Nanobody substitutions against a TetR/AcrR family regulator

A glutamate on one of the target's helices stood out at this site, because the starting nanobody's CDR2 loop both hydrogen-bonded to it and rested against it. The target was a TetR/AcrR family transcriptional regulator from Pseudomonadota. Nothing was measured in an assay: all structures and effects on binding here were a model's predictions.

Target sequence: MPMDQTNQPRKRPRQARSAATVANILEAAARILETTGPAGFTTNAVARVAGVSIGSLYQYFPTKEVITRELIARSNNELLVEIRKIASEGPPRNRLERILEAAVALQLRRPALARLLDQLEKQLPIVPDRDTNEALIAIITNCIQGAGFSCDPNVESLDVIAIVKSIVDAAGERDETDQLQLSIRVKRAVFGYLREPVSVQNNDWGRKQCAPLSGCHGLMTADGGGNVVAVG

Starting nanobody: QVQLVETGGGLVQAGGSLRLSCAASGNIFGNFLMGWFRQAPGKQRELVAAILLSGNAFYADSVKGRFTISRDNTKGSVYLQMNSLKPEDTAVYYCAAWSWGSPGDVKDYWGRGTQVTVSS

Computed backbone of the complex, before any changes:
Amino acid sequence: MPMDQTNQPRKRPRQARSAATVANILEAAARILETTGPAGFTTNAVARVAGVSIGSLYQYFPTKEVITRELIARSNNELLVEIRKIASEGPPRNRLERILEAAVALQLRRPALARLLDQLEKQLPIVPDRDTNEALIAIITNCIQGAGFSCDPNVESLDVIAIVKSIVDAAGERDETDQLQLSIRVKRAVFGYLREPVSVQNNDWGRKQCAPLSGCHGLMTADGGGNVVAVG
Amino acid sequence: QVQLVETGGGLVQAGGSLRLSCAASGNIFGNFLMGWFRQAPGKQRELVAAILLSGNAFYADSVKGRFTISRDNTKGSVYLQMNSLKPEDTAVYYCAAWSWGSPGDVKDYWGRGTQVTVSS
């Protein structure tokens, strides 16, 4: 028997049907969340909409929290894929701005789903994904540097991520749908943070970084010795 | 075109360990499910292990407790740590990945396989 045009075996293993079942379950759960909110989000409802037995659903997803984590992982992965693409294309100085726009666009693609997943994520036990977090931090750090800023990537990159998440989540809670307006506010917050000069007159915050790297401003360098009075 | 490539197969004595690796080429980092299948001579291809984006994993009963599947979503890679190998684990091991296609459909990708031989 000839291979099909995708160079795949003509007779799929039984687990290929299992993959379609997993995909259908996840999409059923997403649609239930979008249409009925958390009140309608039960494993029985998901099984019914997906057209699978409750036993088949439990084989893959023992609890609705597992389904929720997978939907969150899907959403996070979609963002990471887009960010990696942006970080490999176009002028380096524009990459941070484009990433911020992508984060907003993804939030607003399915805004009811995104809002509910953000809310449900806050209720879940934290499960660190260190490899994904490190990849995101590295990309954001490179894009901040490409935009012309010299800063401590272990602090400023995390702050940028936190600023974006906080504004986007708050916008979701307000049911904002205007992509342009939200993008403007996110960009204002991030670039305002990165452009704000750090005083060097006394020890009041200890931070001397994240001014633009333009060099034409002279002595903007990473803070040298520790020893500045800590904030907080 | 997406291509899966398996590495890490070979010959090992019973009780030994091997680690299989599989990497996807191209732009498929968002595979919602990845896994390992095996086919022994004269037998049908069977699931060994599969893993979702979140890390939720499934195992065939015959390998539970001995094999561990993991994935690196940043590289689009999947791994199979095989401990306490037995002669009945001898097979060609295939990497597989599934990504979203049209609504209600999925795309699947398969590697060419890597031989694992466990001698007594």
């Amino acid at each position: 028997m000839p291979m099909d045009q995708t160079n795949q075996p003509r007779k799929r293993p039984r687990q290929a049907r299992s993959a379609a079942t997993v995909a259908n379950i996840l999409e059923a759960a997403a649609r239930i969340l979008e249409t009925t909110g958390p009140a309608g989000f039960t494993t029985n409802a998901v099984a019914r909409v997906a057209g699978v037995s409750i036993g088949s659903l439990y084989q893959y997803f023992p609890t609705k929290e597992v389904i929720t984590r997978e939907l969150i992982a899907r959403s996070n992965n979609e963002l990471l894929v887009e960010i990696r693409k942006i970080a490999s294309e176009g002028p380096p100085r524009n990459r941070l701005e484009r990433i911020l726009e992508a984060a907003v666009a993804l939030q607003l693609r399915r805004p009811a789903l995104a809002r509910l997943l953000d809310q449900l994520e806050k209720q879940l036990p934290i499960v660190p994904d260190r490899d994904t977090n490190e990849a995101l931090i590295a990309i954001i750090t490179n894009c901040i540097q490409g935009a012309g800023f010299s800063c401590d990537p272990n602090v400023e990159s995390l702050d940028v991520i936190a600023i974006v998440k906080s504004i986007v989540d708050a916008a979701g809670e307000r049911d904002e749908t205007d992509q342009l307006q939200l993008s403007i506010r996110v960009k204002r917050a991030v670039f305002g943070y990165l452009r704000e000069p750090v005083s060097v007159q006394n020890n009041d915050w200890g931070r001397k970084q994240c001014a633009p790297l333009s060099g034409c401003h002279g002595l903007m360098t990473a803070d040298g010795g520790g020893n500045v009075v800590a904030v907080g | 075109q997406v291509q899966l490539v398996e590495t890490g197969g070979g010959l090992v004595q019973a009780g030994g360990s091997l680690r299989l690796s599989c990497a996807a080429s191209g732009n498929i980092f968002g595979n919602f499910l990845m896994g390992w299948f095996r086919q022994a001579p004269g037998k049908q291809r069977e699931l060994v292990a599969a893993i979702l984006l979140s890390g939720n994993a499934f195992y065939a009963d015959s390998v539970k407790g001995r094999f561990t599947i993991s994935r690196d979503n940043t590289k689009g890679s999947v791994y199979l740590q095989m401990n306490s190998l037995k002669p009945e684990d001898t097979a060609v091991y295939y990497c597989a990945a599934w990504s979203w296609g049209s609504p209600g459909d999925v795309k699947d990708y398969w590697g060419r396989g890597t031989q694992v031989t466990v001698s007594s």

Numbering runs sequentially along each chain, with no antibody scheme. The glutamate was target Glu70, met by binder Leu52, Leu53 and Ser54. The binder's CDR1 and CDR3 covered another target helix, bearing Gln15, Ala19, Val22 and Ala23. Each step was built on and compared with the best design so far, called the reference.

Step 1, Phe29→Asp/Leu52→Phe, gave a large predicted loss. Binder Phe29 in CDR1 had only grazed target Asn77, Val81 and Arg84, while Leu52 had sat against target Phe61 and Glu70. The variant could not be placed reliably, so its contacts were unknown. A rigid ring may have crowded the leucine's space, but the new charge at position 29 could also have contributed. The starting design remained the reference.

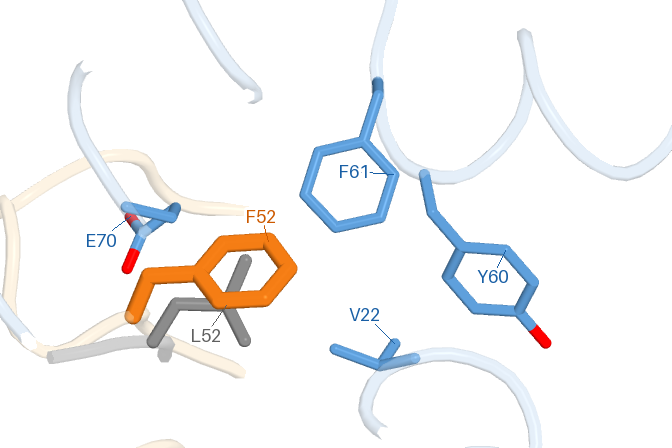
Binder Leu52→Phe, with the old side chain gray, the new one orange, and target Val22, Tyr60, Phe61 and Glu70 blue. Here and below, any dashes link polar atoms that lie close in one sampled model; the description keeps to bonds found in a majority of the models.

In step 2, Asn56→Met was predicted to diminish binding. Binder Asn56 in CDR2 had hydrogen-bonded to the backbone of target Tyr60 and leaned on Val66. Methionine kept the Val66 contact and reached target Pro62, but lost the hydrogen bond, which its side chain cannot donate. The added nonpolar contact apparently did not compensate, and asparagine stayed.

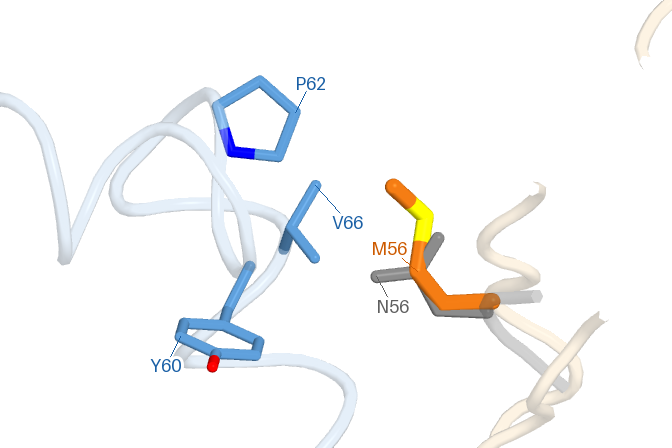
Binder Asn56→Met beside target Tyr60, Pro62 and Val66.

Step 3 combined Phe29→Trp/Leu53→Trp/Ser54→Asp and was strongly disfavored by the calculation. In the reference, binder Leu53 and Ser54 both made backbone hydrogen bonds to target Glu70, the serine hydroxyl bonded to it too, and Leu53 lay against target Ala73 and Asn77. No dependable complex emerged for the variant. Aspartate would put a negative charge beside the glutamate in place of a donor, a plausible penalty, though either bulky tryptophan might also have interfered.

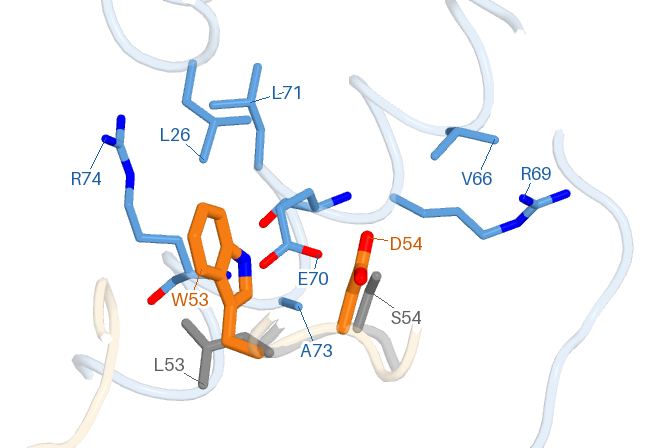
Binder Leu53→Trp/Ser54→Asp laid onto the reference pose, with target residues including Arg69, Glu70, Ala73 and Arg74.

With Leu52→Ile/Asp108→Tyr, step 4 was predicted to bind far worse. Binder Asp108 in CDR3 had formed a salt bridge with target Arg12, which tyrosine cannot reproduce. Isoleucine branches closer to the backbone than leucine and may have fitted poorly against target Phe61 and Glu70. The variant's placement was uncertain, and the two effects could not be separated.

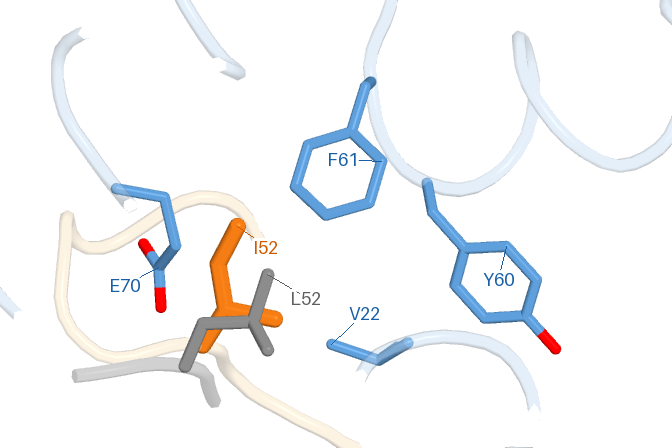
Binder Leu52→Ile among target Val22, Tyr60, Phe61 and Glu70.

Step 5 made the single substitution Leu33→Pro, and the predicted loss was large. Binder Leu33 in CDR1 had covered target Ala19, whereas the proline variant had no convincing bound arrangement. Proline has less reach, lacks a backbone NH and restricts backbone angles, so it may have both uncovered the alanine and distorted the loop.

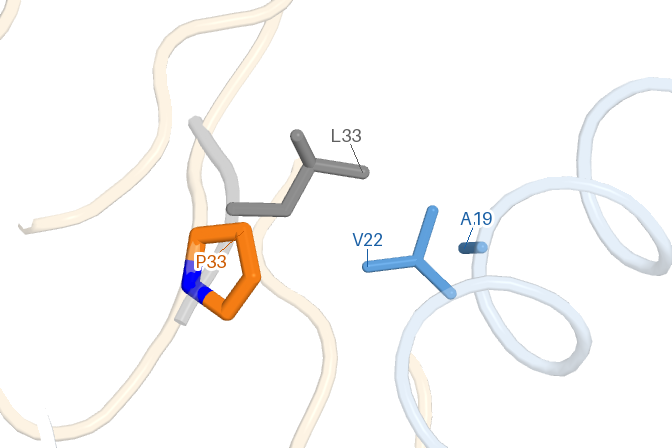
Binder Leu33→Pro near target Ala19 and Val22.

Phe32→Val/Leu52→Tyr/Tyr109→Gln, in step 6, was predicted to diminish binding sharply. Binder Phe32 in CDR1 had rested on target Val22 and Ala23, while Tyr109 in CDR3 had no lasting contact with the target. The model could not settle on a complex. An aromatic ring at position 52 was again a suspect, although the smaller residue at 32 or altered support for CDR3 could have mattered.

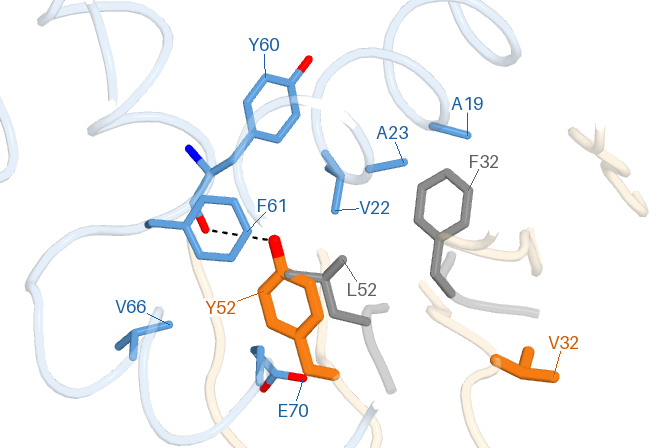
Binder Leu52→Tyr/Phe32→Val with target residues including Ala19, Val22, Ala23, Phe61 and Glu70.

Step 7 introduced Ser54→Tyr/Asp108→Tyr/Tyr109→Gly, which the calculation heavily disfavored. With no trustworthy pose, only the old contacts offered clues. Tyrosine carries its hydroxyl much farther out than serine, probably too far to preserve the side-chain bond to target Glu70. The variant also gave up the charge that paired with target Arg12, and glycine may have loosened CDR3.

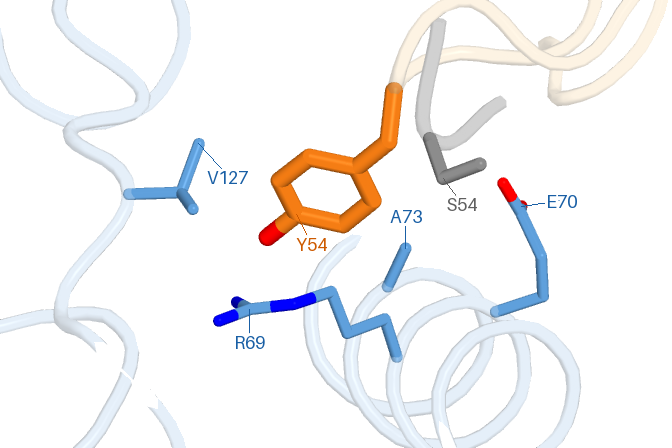
Binder Ser54→Tyr beside target Arg69, Glu70, Ala73 and Val127.

For step 8, Phe29→Ser/Leu52→Pro/Phe58→Gly, the result was a large predicted loss. Binder Phe58 in CDR2 had lain against target Tyr60, next to the Phe61 contacted by Leu52. The variant's position on the target was unresolved. Putting proline and glycine into CDR2 together would remove nonpolar surface and could reshape the loop, but no substitution could be blamed individually.

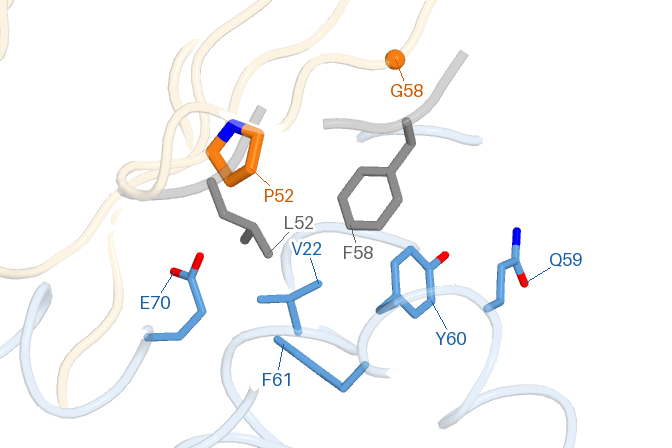
Binder Leu52→Pro/Phe58→Gly with target Val22, Gln59, Tyr60, Phe61 and Glu70.

Step 9, Gly30→Glu/Phe58→Ser, was predicted to bind much worse. Binder Gly30 in CDR1 had just brushed target Asn77 and Val81, and the variant yielded no reliable geometry. Glutamate adds bulk and charge where the loop may have needed glycine's flexibility, while serine removes the ring that met target Tyr60. Either could have contributed.

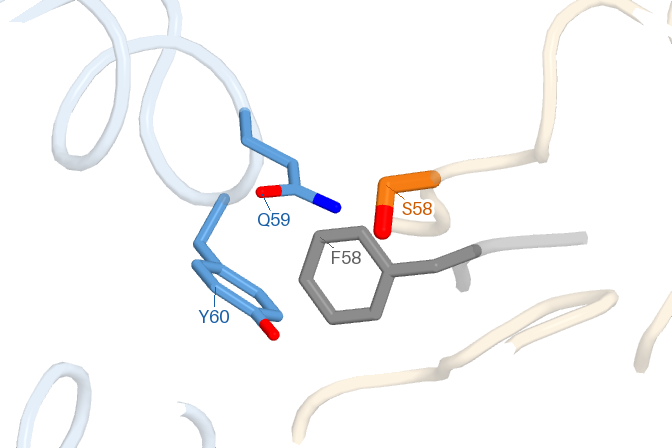
Binder Phe58→Ser next to target Gln59 and Tyr60.

In step 10, Leu52→Lys/Trp98→His/Val106→Tyr was strongly disfavored by the calculation. In the binder's CDR3, Trp98 had covered target Gln15 and Ala19, and Val106 had skimmed Ala23. The variant could not be positioned with confidence. Lysine might in principle pair with target Glu70, but it would also bring a charge beside target Phe61, and the CDR3 substitutions may have upset the fit along the alanine-rich helix.

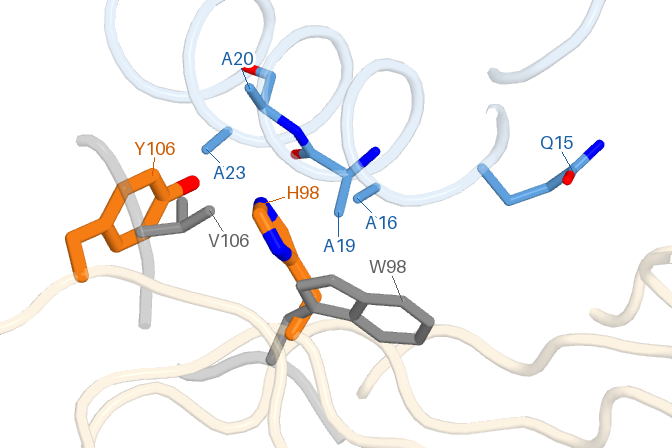
Binder Val106→Tyr/Trp98→His laid onto the reference pose, with target Gln15, Ala16, Ala19, Ala20 and Ala23.

Step 11, Phe32→Ile/Phe58→Thr, left predicted binding essentially unchanged. Binder Ile32 kept contact with target Val22 but lost Ala23, and Thr58 only grazed target Gln59 and Tyr60. Neither aromatic ring therefore seemed indispensable, which cautioned against explaining steps 8 and 9 by the missing Phe58 ring alone. The starting design was still the reference.

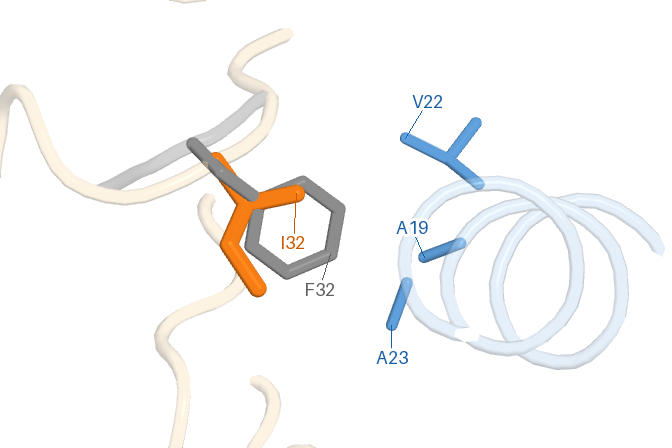
Binder Phe32→Ile facing target Ala19, Val22 and Ala23.

Step 12 made the single substitution Trp98→Phe, which was predicted to boost binding. Binder Phe98 retained the contacts with target Gln15 and Ala19 and added Ala16, while binder Val106 now settled against Ala19. Alanines leave a helix face shallow, and the smaller ring may have let CDR3 lie closer to it. This variant became the reference.

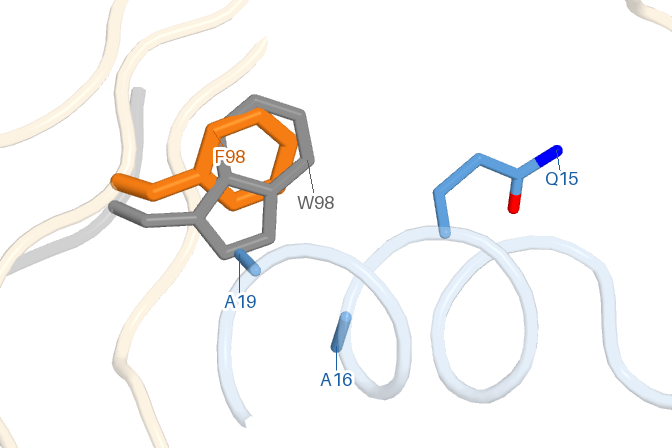
Binder Trp98→Phe beside target Gln15, Ala16 and Ala19.

Phe32→Tyr/Leu52→Phe, in step 13, brought a large predicted loss. In the new reference, binder Phe32 touched target Ala19, Val22 and Ala23, whose side chains offer a hydroxyl no partner. Leu52 still met target Phe61 and Glu70. The variant had no credible pose, as in step 1, which shared Leu52→Phe. That strengthened the suspicion of crowding at position 52 without proving it, and neither substitution was kept.

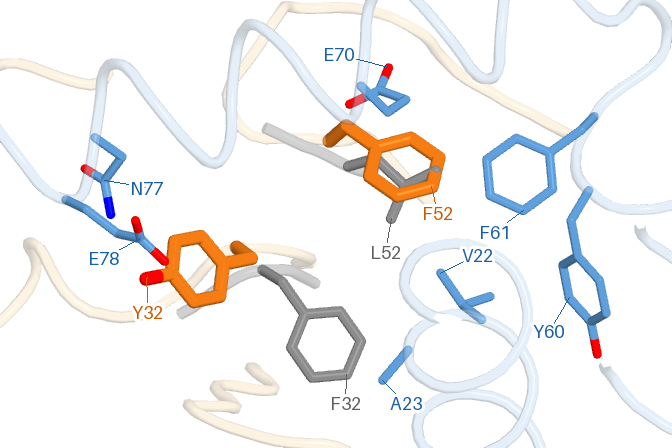
Binder Phe32→Tyr/Leu52→Phe with target residues including Val22, Ala23, Tyr60, Phe61 and Glu70.

Step 14 combined Ile28→Leu/Phe29→Ser/Asn56→His and was favored by the calculation. Binder His56 kept the hydrogen bond to the backbone of target Tyr60 and the contact with Val66, and also reached Pro62. It thus joined asparagine's bonding to the reach methionine had shown, a plausible source of the gain, though it was not tested alone.

Binder position 28 had no persistent target contact before or after. Phe29, which in this reference made a backbone hydrogen bond to target Asn77 and lay against Val81 and Arg84, gave way to a serine with no stable contact. Binder Trp100 also lost touch with target Leu26. Despite those lost contacts, all three substitutions joined Phe98 in the reference.

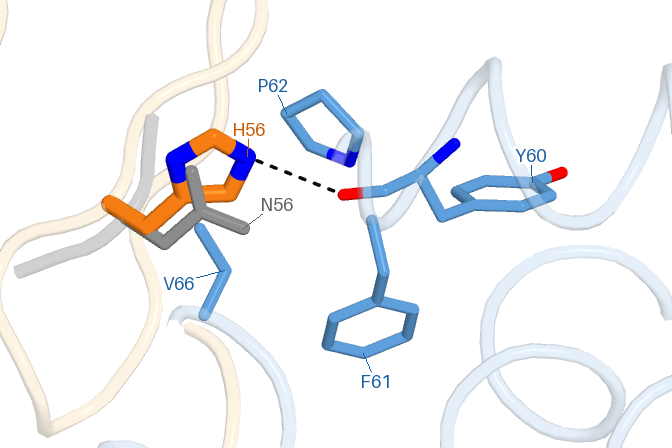
Binder Asn56→His near target Tyr60, Phe61, Pro62 and Val66.

With Trp100→Tyr/Asp108→Ser, step 15 was predicted to bind better. Binder Trp100 in CDR3 had been resting on target Arg74, and Tyr100 reached both Arg74 and Ala23. Asp108 no longer held a steady target contact in the reference, so serine, which also made none, cost no salt bridge. Elsewhere, binder framework residue Gln44 gained a hydrogen bond to target Arg14. The smaller ring may have seated better between the helices, but the credit could not be divided. Both substitutions were kept.

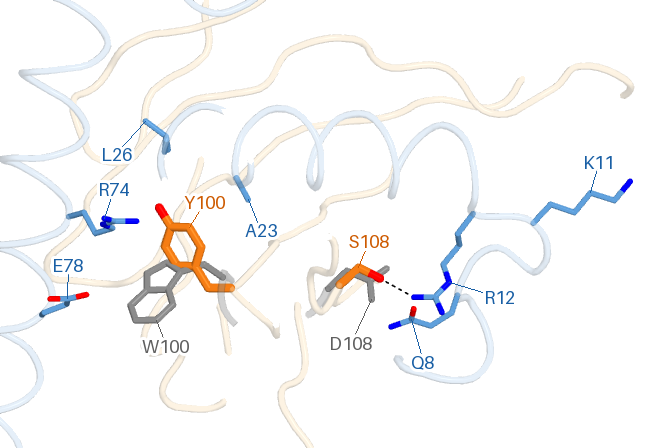
Binder Trp100→Tyr/Asp108→Ser with target residues including Arg12, Ala23, Leu26 and Arg74.

The best design overall carried Ile28→Leu/Phe29→Ser/Asn56→His/Trp98→Phe/Trp100→Tyr/Asp108→Ser. It was predicted to bind far better than the start, and its interface was modelled with confidence.

Final nanobody: QVQLVETGGGLVQAGGSLRLSCAASGNLSGNFLMGWFRQAPGKQRELVAAILLSGHAFYADSVKGRFTISRDNTKGSVYLQMNSLKPEDTAVYYCAAFSYGSPGDVKSYWGRGTQVTVSS

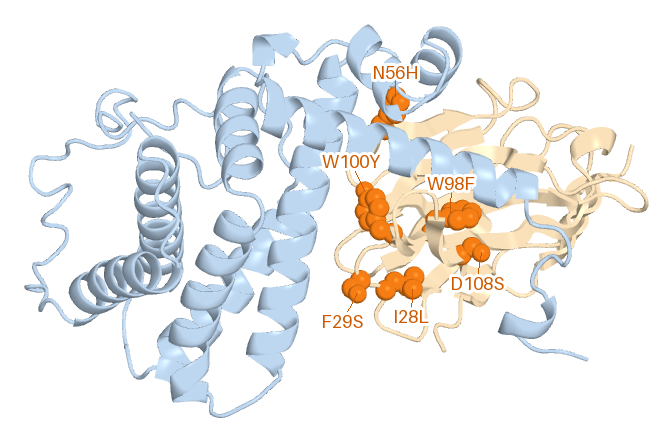
The whole final complex, with the target pale blue, the binder pale orange and the side chains that differ from the start as orange spheres.

Taken together, the predictions favored a binder that kept Leu52, Leu53 and Ser54 around target Glu70, with leucines for nonpolar contact and a small hydroxyl for the carboxylate. Every variant that altered this group was strongly disfavored, though each carried other substitutions too. At binder position 56, the preferred designs had a side chain able to hydrogen-bond to the backbone of target Tyr60, with histidine also covering Pro62 and Val66.

Along the target's alanine-rich helix, the predictions favored nonpolar binder residues at 32, 33 and 106, and rings smaller than tryptophan at 98 and 100, with the cleaner evidence for Phe98. The binder's framework supported them, with Phe37, Arg45 and Trp110 meeting target Gln15 and Gln44 meeting Arg14. Binder positions 28, 29, 58 and 108 accepted some changes. The things to avoid, as far as the calculation showed, were proline at 33, a side chain at 56 that gave up the hydrogen bond and, more tentatively, any replacement of Leu52 or added bulk or negative charge beside target Glu70.